# Mutating a nanobody against a RING-type E3 ubiquitin transferase

The target is a RING-type E3 ubiquitin transferase from Mesangiospermae.

Target sequence: MVHRQAERDYIALMQEGKDLVIYALINHTAVRKLLKKYDKVCFNQGQAFRLQAQNLQIEILQSPWLRELMALHINLRETKIKLETEGPASLDGFSLTFDDNDKPSLSYELFDSLKLDTDLTCPICLDTVFDPVSLTCGHILCYMCACSAASVTIIDGLKAAEHNKRCPLCRKAGVYEGAVHLEELNNLLSRSCPEYWEQRLQSERVERVRQAKEHWELQCRAFLGV

Starting nanobody: EVQLLESGGGLVQPGGSLRLSCAASGFIFSYYYMSWVRQAPGKGPEWVSGIRGHTGKTYYADSVKGRFTISRDNSKNTLYLQMNSLRAEDTAVYYCARLAGSDGDYDFYYRGQGTLVTVSS

Predicted complex (target, then binder):
Amino acid sequence: MVHRQAERDYIALMQEGKDLVIYALINHTAVRKLLKKYDKVCFNQGQAFRLQAQNLQIEILQSPWLRELMALHINLRETKIKLETEGPASLDGFSLTFDDNDKPSLSYELFDSLKLDTDLTCPICLDTVFDPVSLTCGHILCYMCACSAASVTIIDGLKAAEHNKRCPLCRKAGVYEGAVHLEELNNLLSRSCPEYWEQRLQSERVERVRQAKEHWELQCRAFLGV
Amino acid sequence: EVQLLESGGGLVQPGGSLRLSCAASGFIFSYYYMSWVRQAPGKGPEWVSGIRGHTGKTYYADSVKGRFTISRDNSKNTLYLQMNSLRAEDTAVYYCARLAGSDGDYDFYYRGQGTLVTVSS
Repeated sequence: MVHRQAERDYIALMQEGKDLVIYALINHTAVRKLLKKYDKVCFNQGQAFRLQAQNLQIEILQSPWLRELMALHINLRETKIKLETEGPASLDGFSLTFDDNDKPSLSYELFDSLKLDTDLTCPICLDTVFDPVSLTCGHILCYMCACSAASVTIIDGLKAAEHNKRCPLCRKAGVYEGAVHLEELNNLLSRSCPEYWEQRLQSERVERVRQAKEHWELQCRAFLGV
Repeated sequence: EVQLLESGGGLVQPGGSLRLSCAASGFIFSYYYMSWVRQAPGKGPEWVSGIRGHTGKTYYADSVKGRFTISRDNSKNTLYLQMNSLRAEDTAVYYCARLAGSDGDYDFYYRGQGTLVTVSS
């Protein structure tokens, strides 16, 4: 049956995704523990290795696929798809949390001592990211905030961004054209912040209409030579 | 182009009140976290207050909590700062600012020309 084949494919994808998250966390943990032991023995060389390992941790933590895998697991847990065929304890720790300032983070805690947190605040509006995109540098913005920062319209989109446009956090140039939409994170946040999501949908509809009118009016003027 | 125009400054006695305004244009005002920053003579800039673009949640420096109120009217593209119980140490040029990211020289940092507030007897 088509539904049973799609369900088996979906469960297999979930298993591979969980294995990748576990693999990334274990490698991060093992490298960190090795560097702590090395620092106790070799103080100058240990510091150089820690700086290199920190850079590797930043790349892993900034990966859009890690964020999407974490969000996907939370989404599936909430839809009550059976995940009991997966490994027991390490993936139960995925959570979306808000701090005292209503700042969201996507977190994972392994063995009560190891923790990964991903800030889900847009640096442009400082609200929870809406319609999130990951820039090629790994930083997350709302899609329309990213369009504004890249000086492009919704109609033209981020693919039209000039190469000299910079990330508001790390200042790296050329990060907008290759930005990746984070669909699973979007779904997770939409369920977690329903009143906020409704307000943003309404305000963004109004802005989309306004930008479309301006785009169409500009096209008409160019055609008529005015 | 991004334009921010502050107004409402002036001379006021200690304990008095002022309301500052900032007219914004050239960007989608409702999307941006907006701030007030002040600079006293001979001192560096000091962040005073901020307000989120979509939720409207507000933040205050400890030095002004309970005395100042930030607000915005997205339909008029205007940012406000209501300043009550003013003190001599509040004397500064006040800037409306659009801030994003960390400190430094970023493309996303804009401020107006400022409005002077003088608190003196």

Every structure and outcome here is a computed prediction, not an experimental measurement.

## G53A + A100M + G104Q

The prediction for G53A + A100M + G104Q is a large improvement. In CDR2, A53 keeps glycine's backbone hydrogen bond to target C125 and adds packing against it. In CDR3, M100 rests on target P168, which alanine only grazed, while position 104 stays unengaged. Better hydrophobic packing is the likely explanation, though no mutation is isolated. This mutant becomes the template, the design on which further mutations are made.

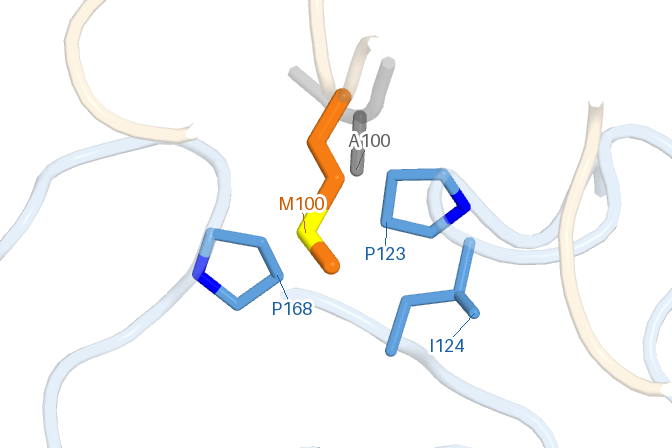
A100M beside target P123, I124 and P168, with the old side chain gray, the new one orange and target residues blue. Only one of the repeated predictions is pictured each time, with dashes for its possible hydrogen bonds; some don't hold up in repeat predictions, and the text doesn't count them.

## Y33F + F108W

Once Y33F + F108W is introduced, the nanobody is predicted to bind more weakly. F33 in CDR1 preserves tyrosine's backbone bond to target I124 and its packing on L126. In CDR3, W108 loses phenylalanine's contact with target P168, perhaps because the larger ring fits poorly. The template stands.

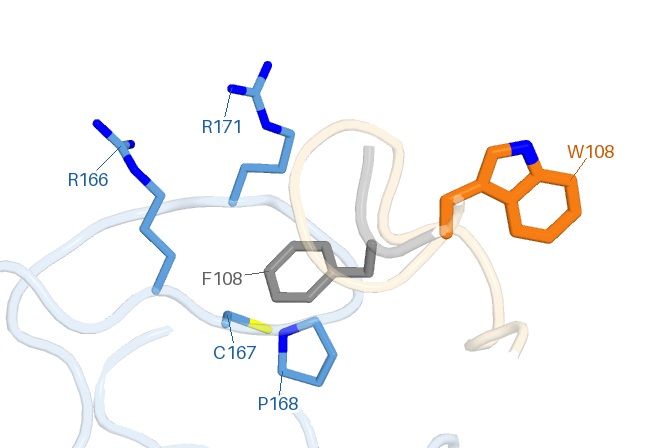
F108W beside target R166, C167, P168 and R171.

## A53H + D105W + F108W

As a result of A53H + D105W + F108W, predicted affinity falls sharply, and the mutant is dropped. It cannot be placed reliably, so its contacts are unknown. In the template, A53 lies against target C125, F108 touches target P168, and D105 has no stable partner. Histidine may crowd the close backbone pairing with C125, but either tryptophan could contribute.

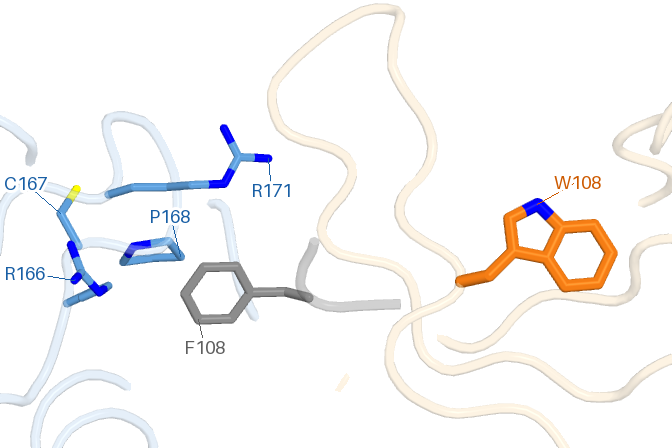
F108W overlaid on the template's pose, with target R166, C167, P168 and R171.

## D107E + F108M

With D107E + F108M in place, the binder roughly matches the template in predicted affinity. These CDR3 positions give up a salt bridge to target R171 and packing on P168. Possibly in compensation, binder Y59 meets target N101, and binder Y109 hydrogen-bonds to the P168 backbone. Neither lost contact looks essential, but the template is unchanged.

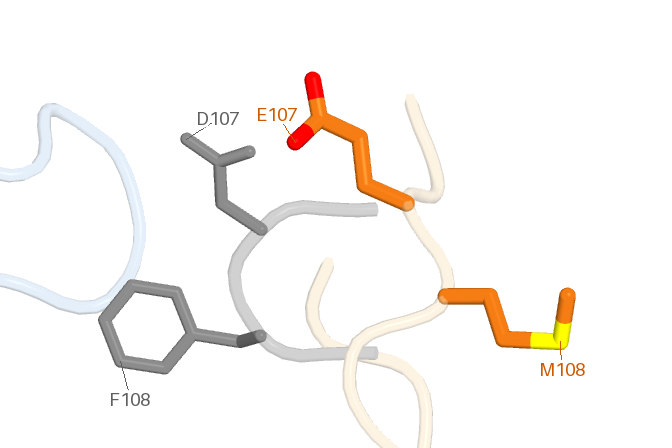
D107E + F108M, with the template laid onto the mutant's pose.

## A53G + H54F + M100A

A53G + H54F + M100A seems to diminish modelled affinity, so it is set aside. G53 keeps its backbone bond but stops packing on target C125, and A100 only brushes target P168. In CDR2, F54 trades histidine's packing on target D127 for S203. The two reversions plausibly cost useful packing, although phenylalanine's effect cannot be separated here.

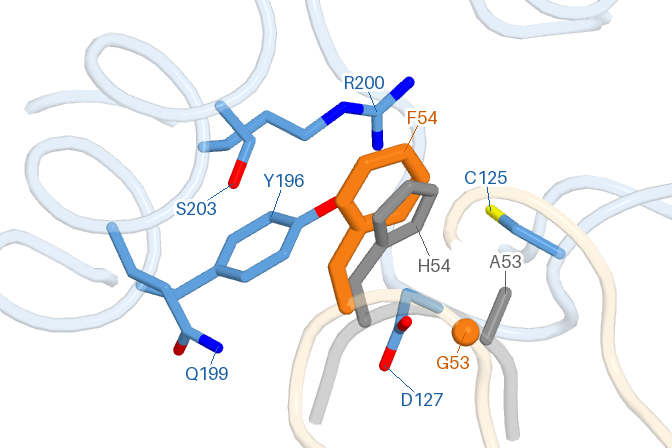
H54F + A53G among target C125, D127, Y196, Q199, R200 and S203.

## H54F + D107E

Against the target, H54F + D107E is predicted to perform better than the template. F54 stops packing on target D127 but retains backbone bonds to D127 and Q199 and contact with C125 and R200. E107 loses the salt bridge to target R171. A phenyl ring may suit the cysteine and the arginine's aliphatic stem, but the contacts show no obvious gain. Both mutations join the template.

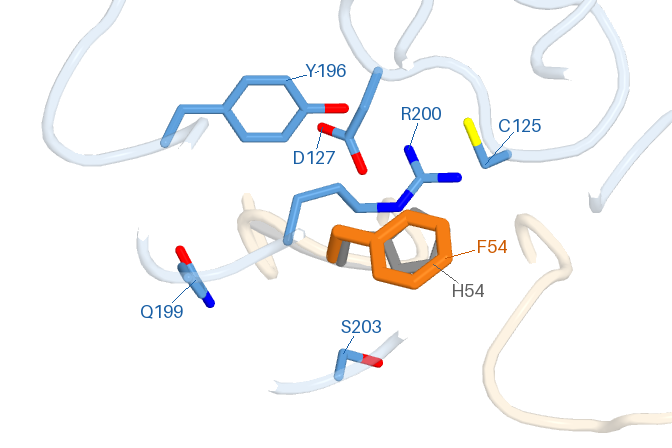
H54F among target C125, D127, Y196, Q199, R200 and S203.

## Y33F + Y59F

For Y33F + Y59F, the computed result is a neutral change. F33 keeps its contacts and adds target C125, while F59 in CDR2 still leans on target N101. Binder A53 gains a backbone bond to target D127, and binder K57 loses its bond to N101. Both hydroxyls appear dispensable, though the template keeps its tyrosines.

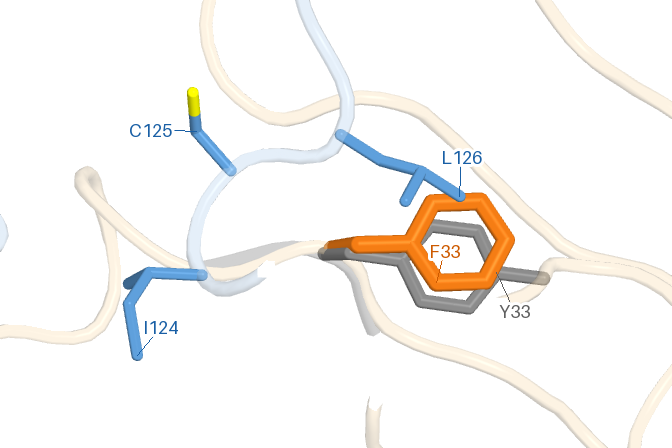
Y33F beside target I124, C125 and L126.

## A53G + M100F

Once A53G + M100F is introduced, expected binding becomes much weaker. G53 again forfeits packing on target C125. Where methionine lay against target I124 and P168, F100 merely skims P123, suggesting that a rigid ring cannot follow the same path. Binder K57 gains a salt bridge to target D102, but the mutant is discarded.

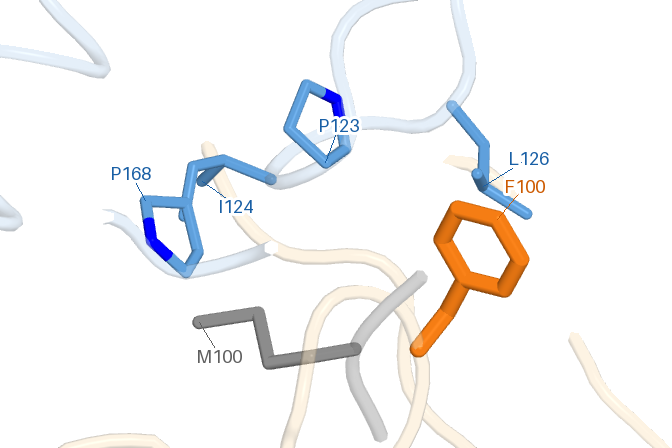
M100F with target P123, I124, L126 and P168.

## Y33L + A53L + Y109W

As a result of Y33L + A53L + Y109W, computed affinity drops steeply, leaving the template as it is. No dependable pose emerges. The template's Y33 and A53 both pair with the backbone of the target's I124–L126 loop, whereas Y109 has no lasting contact. Leucine, like histidine, may be too large at 53, though neither is tested alone.

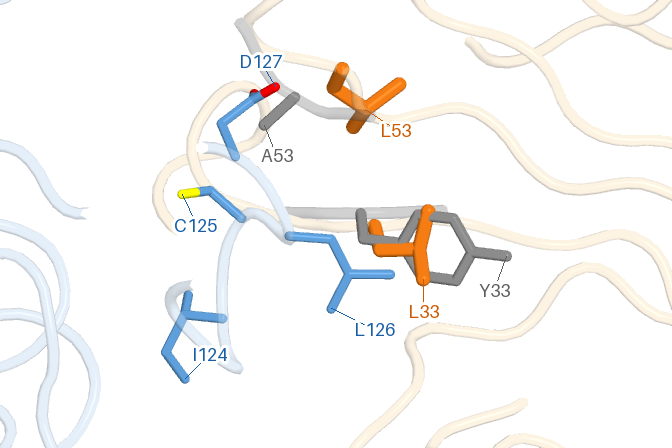
Y33L + A53L overlaid on the template's pose, with target I124, C125, L126 and D127.

## Y31K + D103R + Y109T

With Y31K + D103R + Y109T in place, the binder falls far short of the template in the prediction and is not kept. Y31 in CDR1 lay against target M144 and E207, but lysine hardly engages, so this patch may prefer a ring. Binder R103 only grazes the like-charged target K103, and position 109 remains free. The nanobody shifts, losing hydrogen bonds to target S148 and I124.

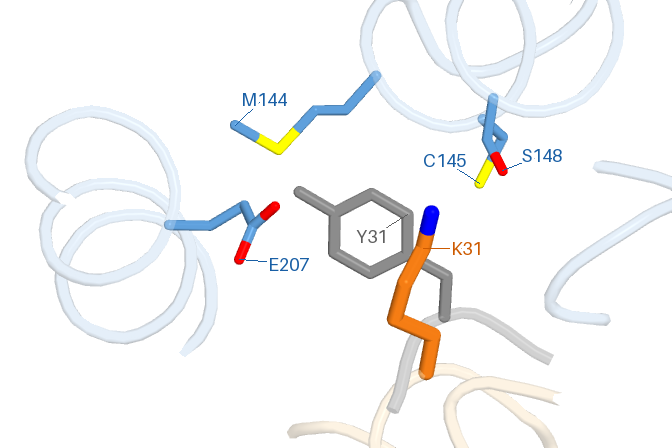
Y31K with target M144, C145, S148 and E207.

## I28D + T55Y + M100I

I28D + T55Y + M100I seems to diminish predicted affinity greatly, and the template stays. Without a trustworthy pose, we can only reason from the old contacts. D28 puts an acid where isoleucine touched target E207, Y55 replaces a small hydrogen-bonding partner of target D127, and I100 replaces flexible methionine with a branched chain. Any of them could be responsible.

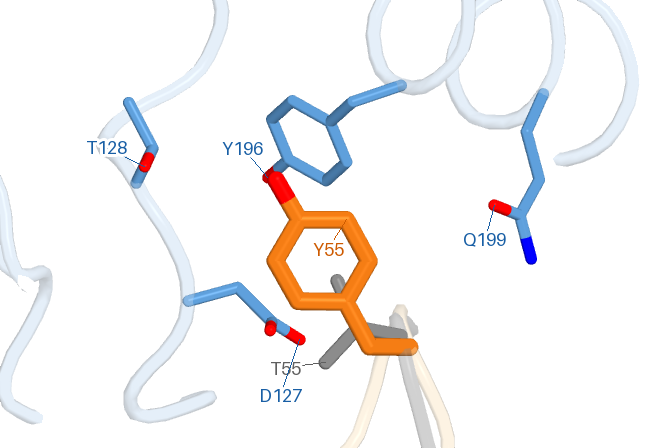
T55Y overlaid on the template's pose, with target D127, T128, Y196 and Q199.

## I28H + Y31I + Y32I

Against the target, I28H + Y31I + Y32I is modelled as far worse than the template, which is retained. The binding geometry is uncertain. The original CDR1 residues cover target E207, M144, I124 and S148, with Y32 hydrogen-bonding to S148. Isoleucine cannot supply that side-chain bond, and removing both rings probably costs packing too.

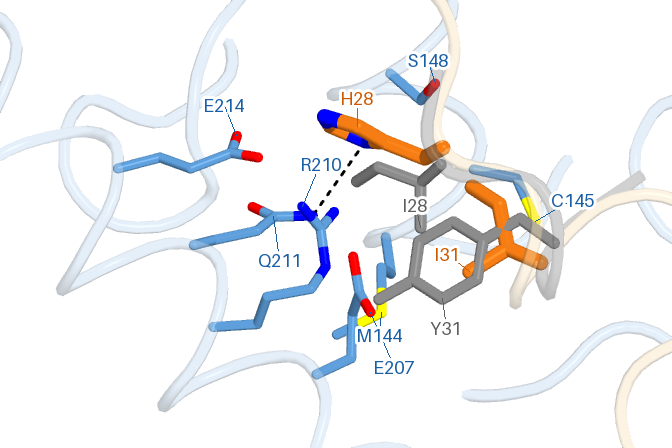
Y31I + I28H with target M144, C145, S148, E207, R210, Q211 and E214.

## Y33F + T55G + Y59F

The prediction for Y33F + T55G + Y59F is a large setback, with no reliable placement, so nothing carries forward. Since the two phenylalanines were neutral together on this template, T55G is implicated. Glycine removes the hydroxyl that bonds to target D127, along with packing on D127 and Y196, and may loosen CDR2.

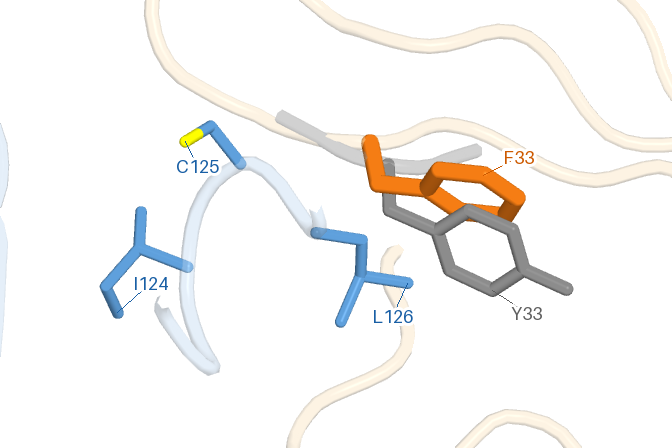
Y33F with target I124, C125 and L126.

## T55R + G101Y

Once T55R + G101Y is introduced, the nanobody is expected to bind more weakly, and the template holds. R55 forms a salt bridge with target D127 and still touches Y196, but threonine's hydrogen bonds disappear, as do those from binder F54 and K57. Binder position 101 remains marginal, near target L169. Charge pairing seems a poor substitute for the compact hydrogen-bond network.

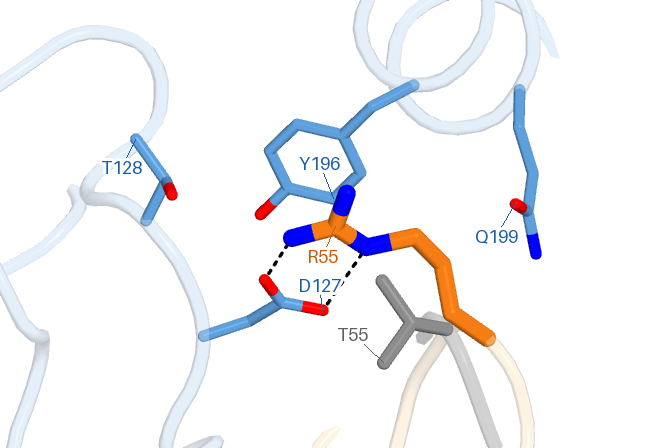
T55R with target D127, T128, Y196 and Q199.

## Y31F + Y32A + F54A

As a result of Y31F + Y32A + F54A, predicted affinity decreases, and the mutant is left behind. In a shifted pose, F31 spreads along the target's R200–E207 helix. However, A32 loses target I124 and S148, and A54 exchanges its former partners for target Y196. Binder Y33 and R52 also lose their bonds to target I124 and L126, which the new packing apparently cannot offset.

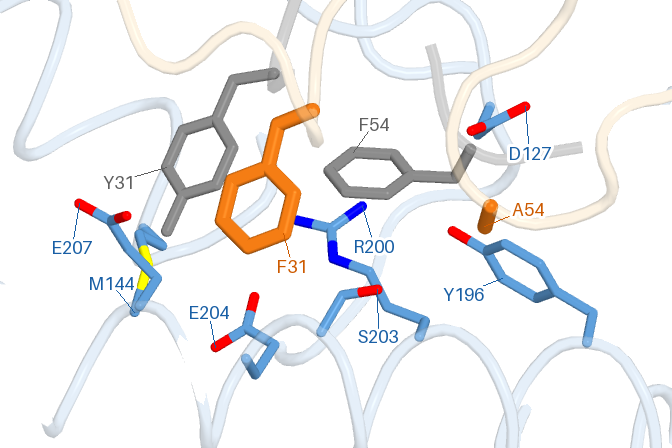
Y31F + F54A with target D127, M144, Y196, R200, S203, E204 and E207.

## T55S + Y59D + L99G

With T55S + Y59D + L99G in place, the binder is predicted to outperform the template, and all three mutations are kept. S55 preserves the hydrogen bonds to target D127 without threonine's packing. D59 leaves target N101, and position 99 stays out of contact. Binder R52 loses hydrogen bonds, while M100 and F108 gain packing on target L126 and A149, respectively. Glycine may let CDR3 resettle, but no mutation can be credited alone.

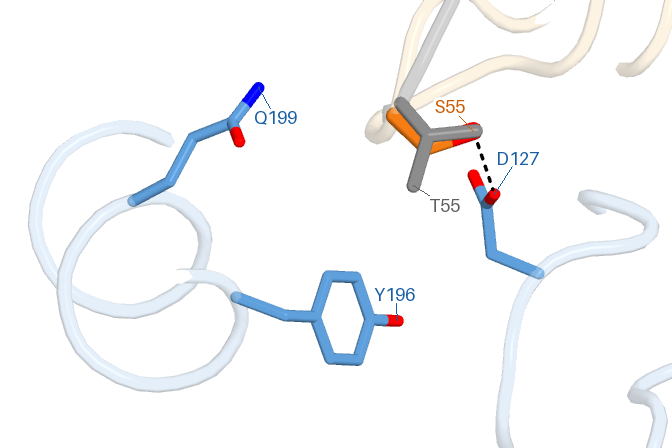
T55S with target D127, Y196 and Q199.

## What this target wants from a binder

The best design carries G53A + H54F + T55S + Y59D + L99G + A100M + G104Q + D107E. It is predicted to bind far better than the starting nanobody, through a confidently modelled interface.

Final nanobody: EVQLLESGGGLVQPGGSLRLSCAASGFIFSYYYMSWVRQAPGKGPEWVSGIRAFSGKTDYADSVKGRFTISRDNSKNTLYLQMNSLRAEDTAVYYCARGMGSDQDYEFYYRGQGTLVTVSS

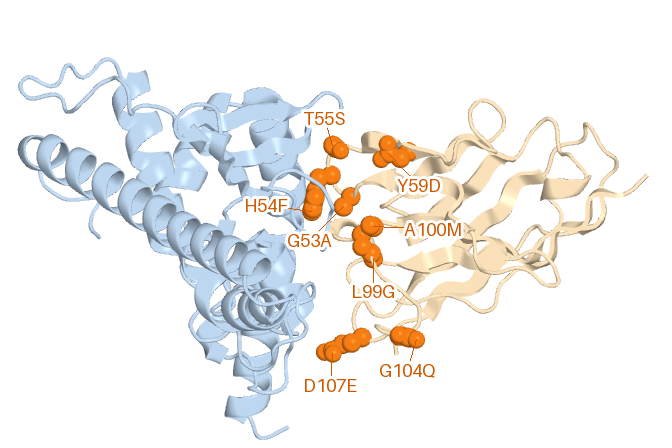
The final complex, with the target pale blue, the binder pale orange and the mutated side chains as orange spheres.

The predictions favor a binder anchored on the target's I124–D127 loop, with backbone bonds from an aromatic residue at 33 and alanine at 53. Next to these, they favor phenylalanine at 54 against target C125 and R200, and a small hydroxyl side chain, serine or threonine, at 55 for target D127.

Around that core, the preferred designs keep I28 and Y31 against target E207, Y31 also on M144, and Y32 bonded to target S148. Binder R52 and a flexible methionine at 100 cover target L126. Binder positions 59, 107 and 108 are more tolerant, and the salt bridge to target R171 appears expendable.

The predictions argue against glycine or bulky residues at 53 and 55, stripping the CDR1 rings, replacing M100, and tryptophan at 108. Because these mutations come in combinations, most of the individual preferences remain inferences.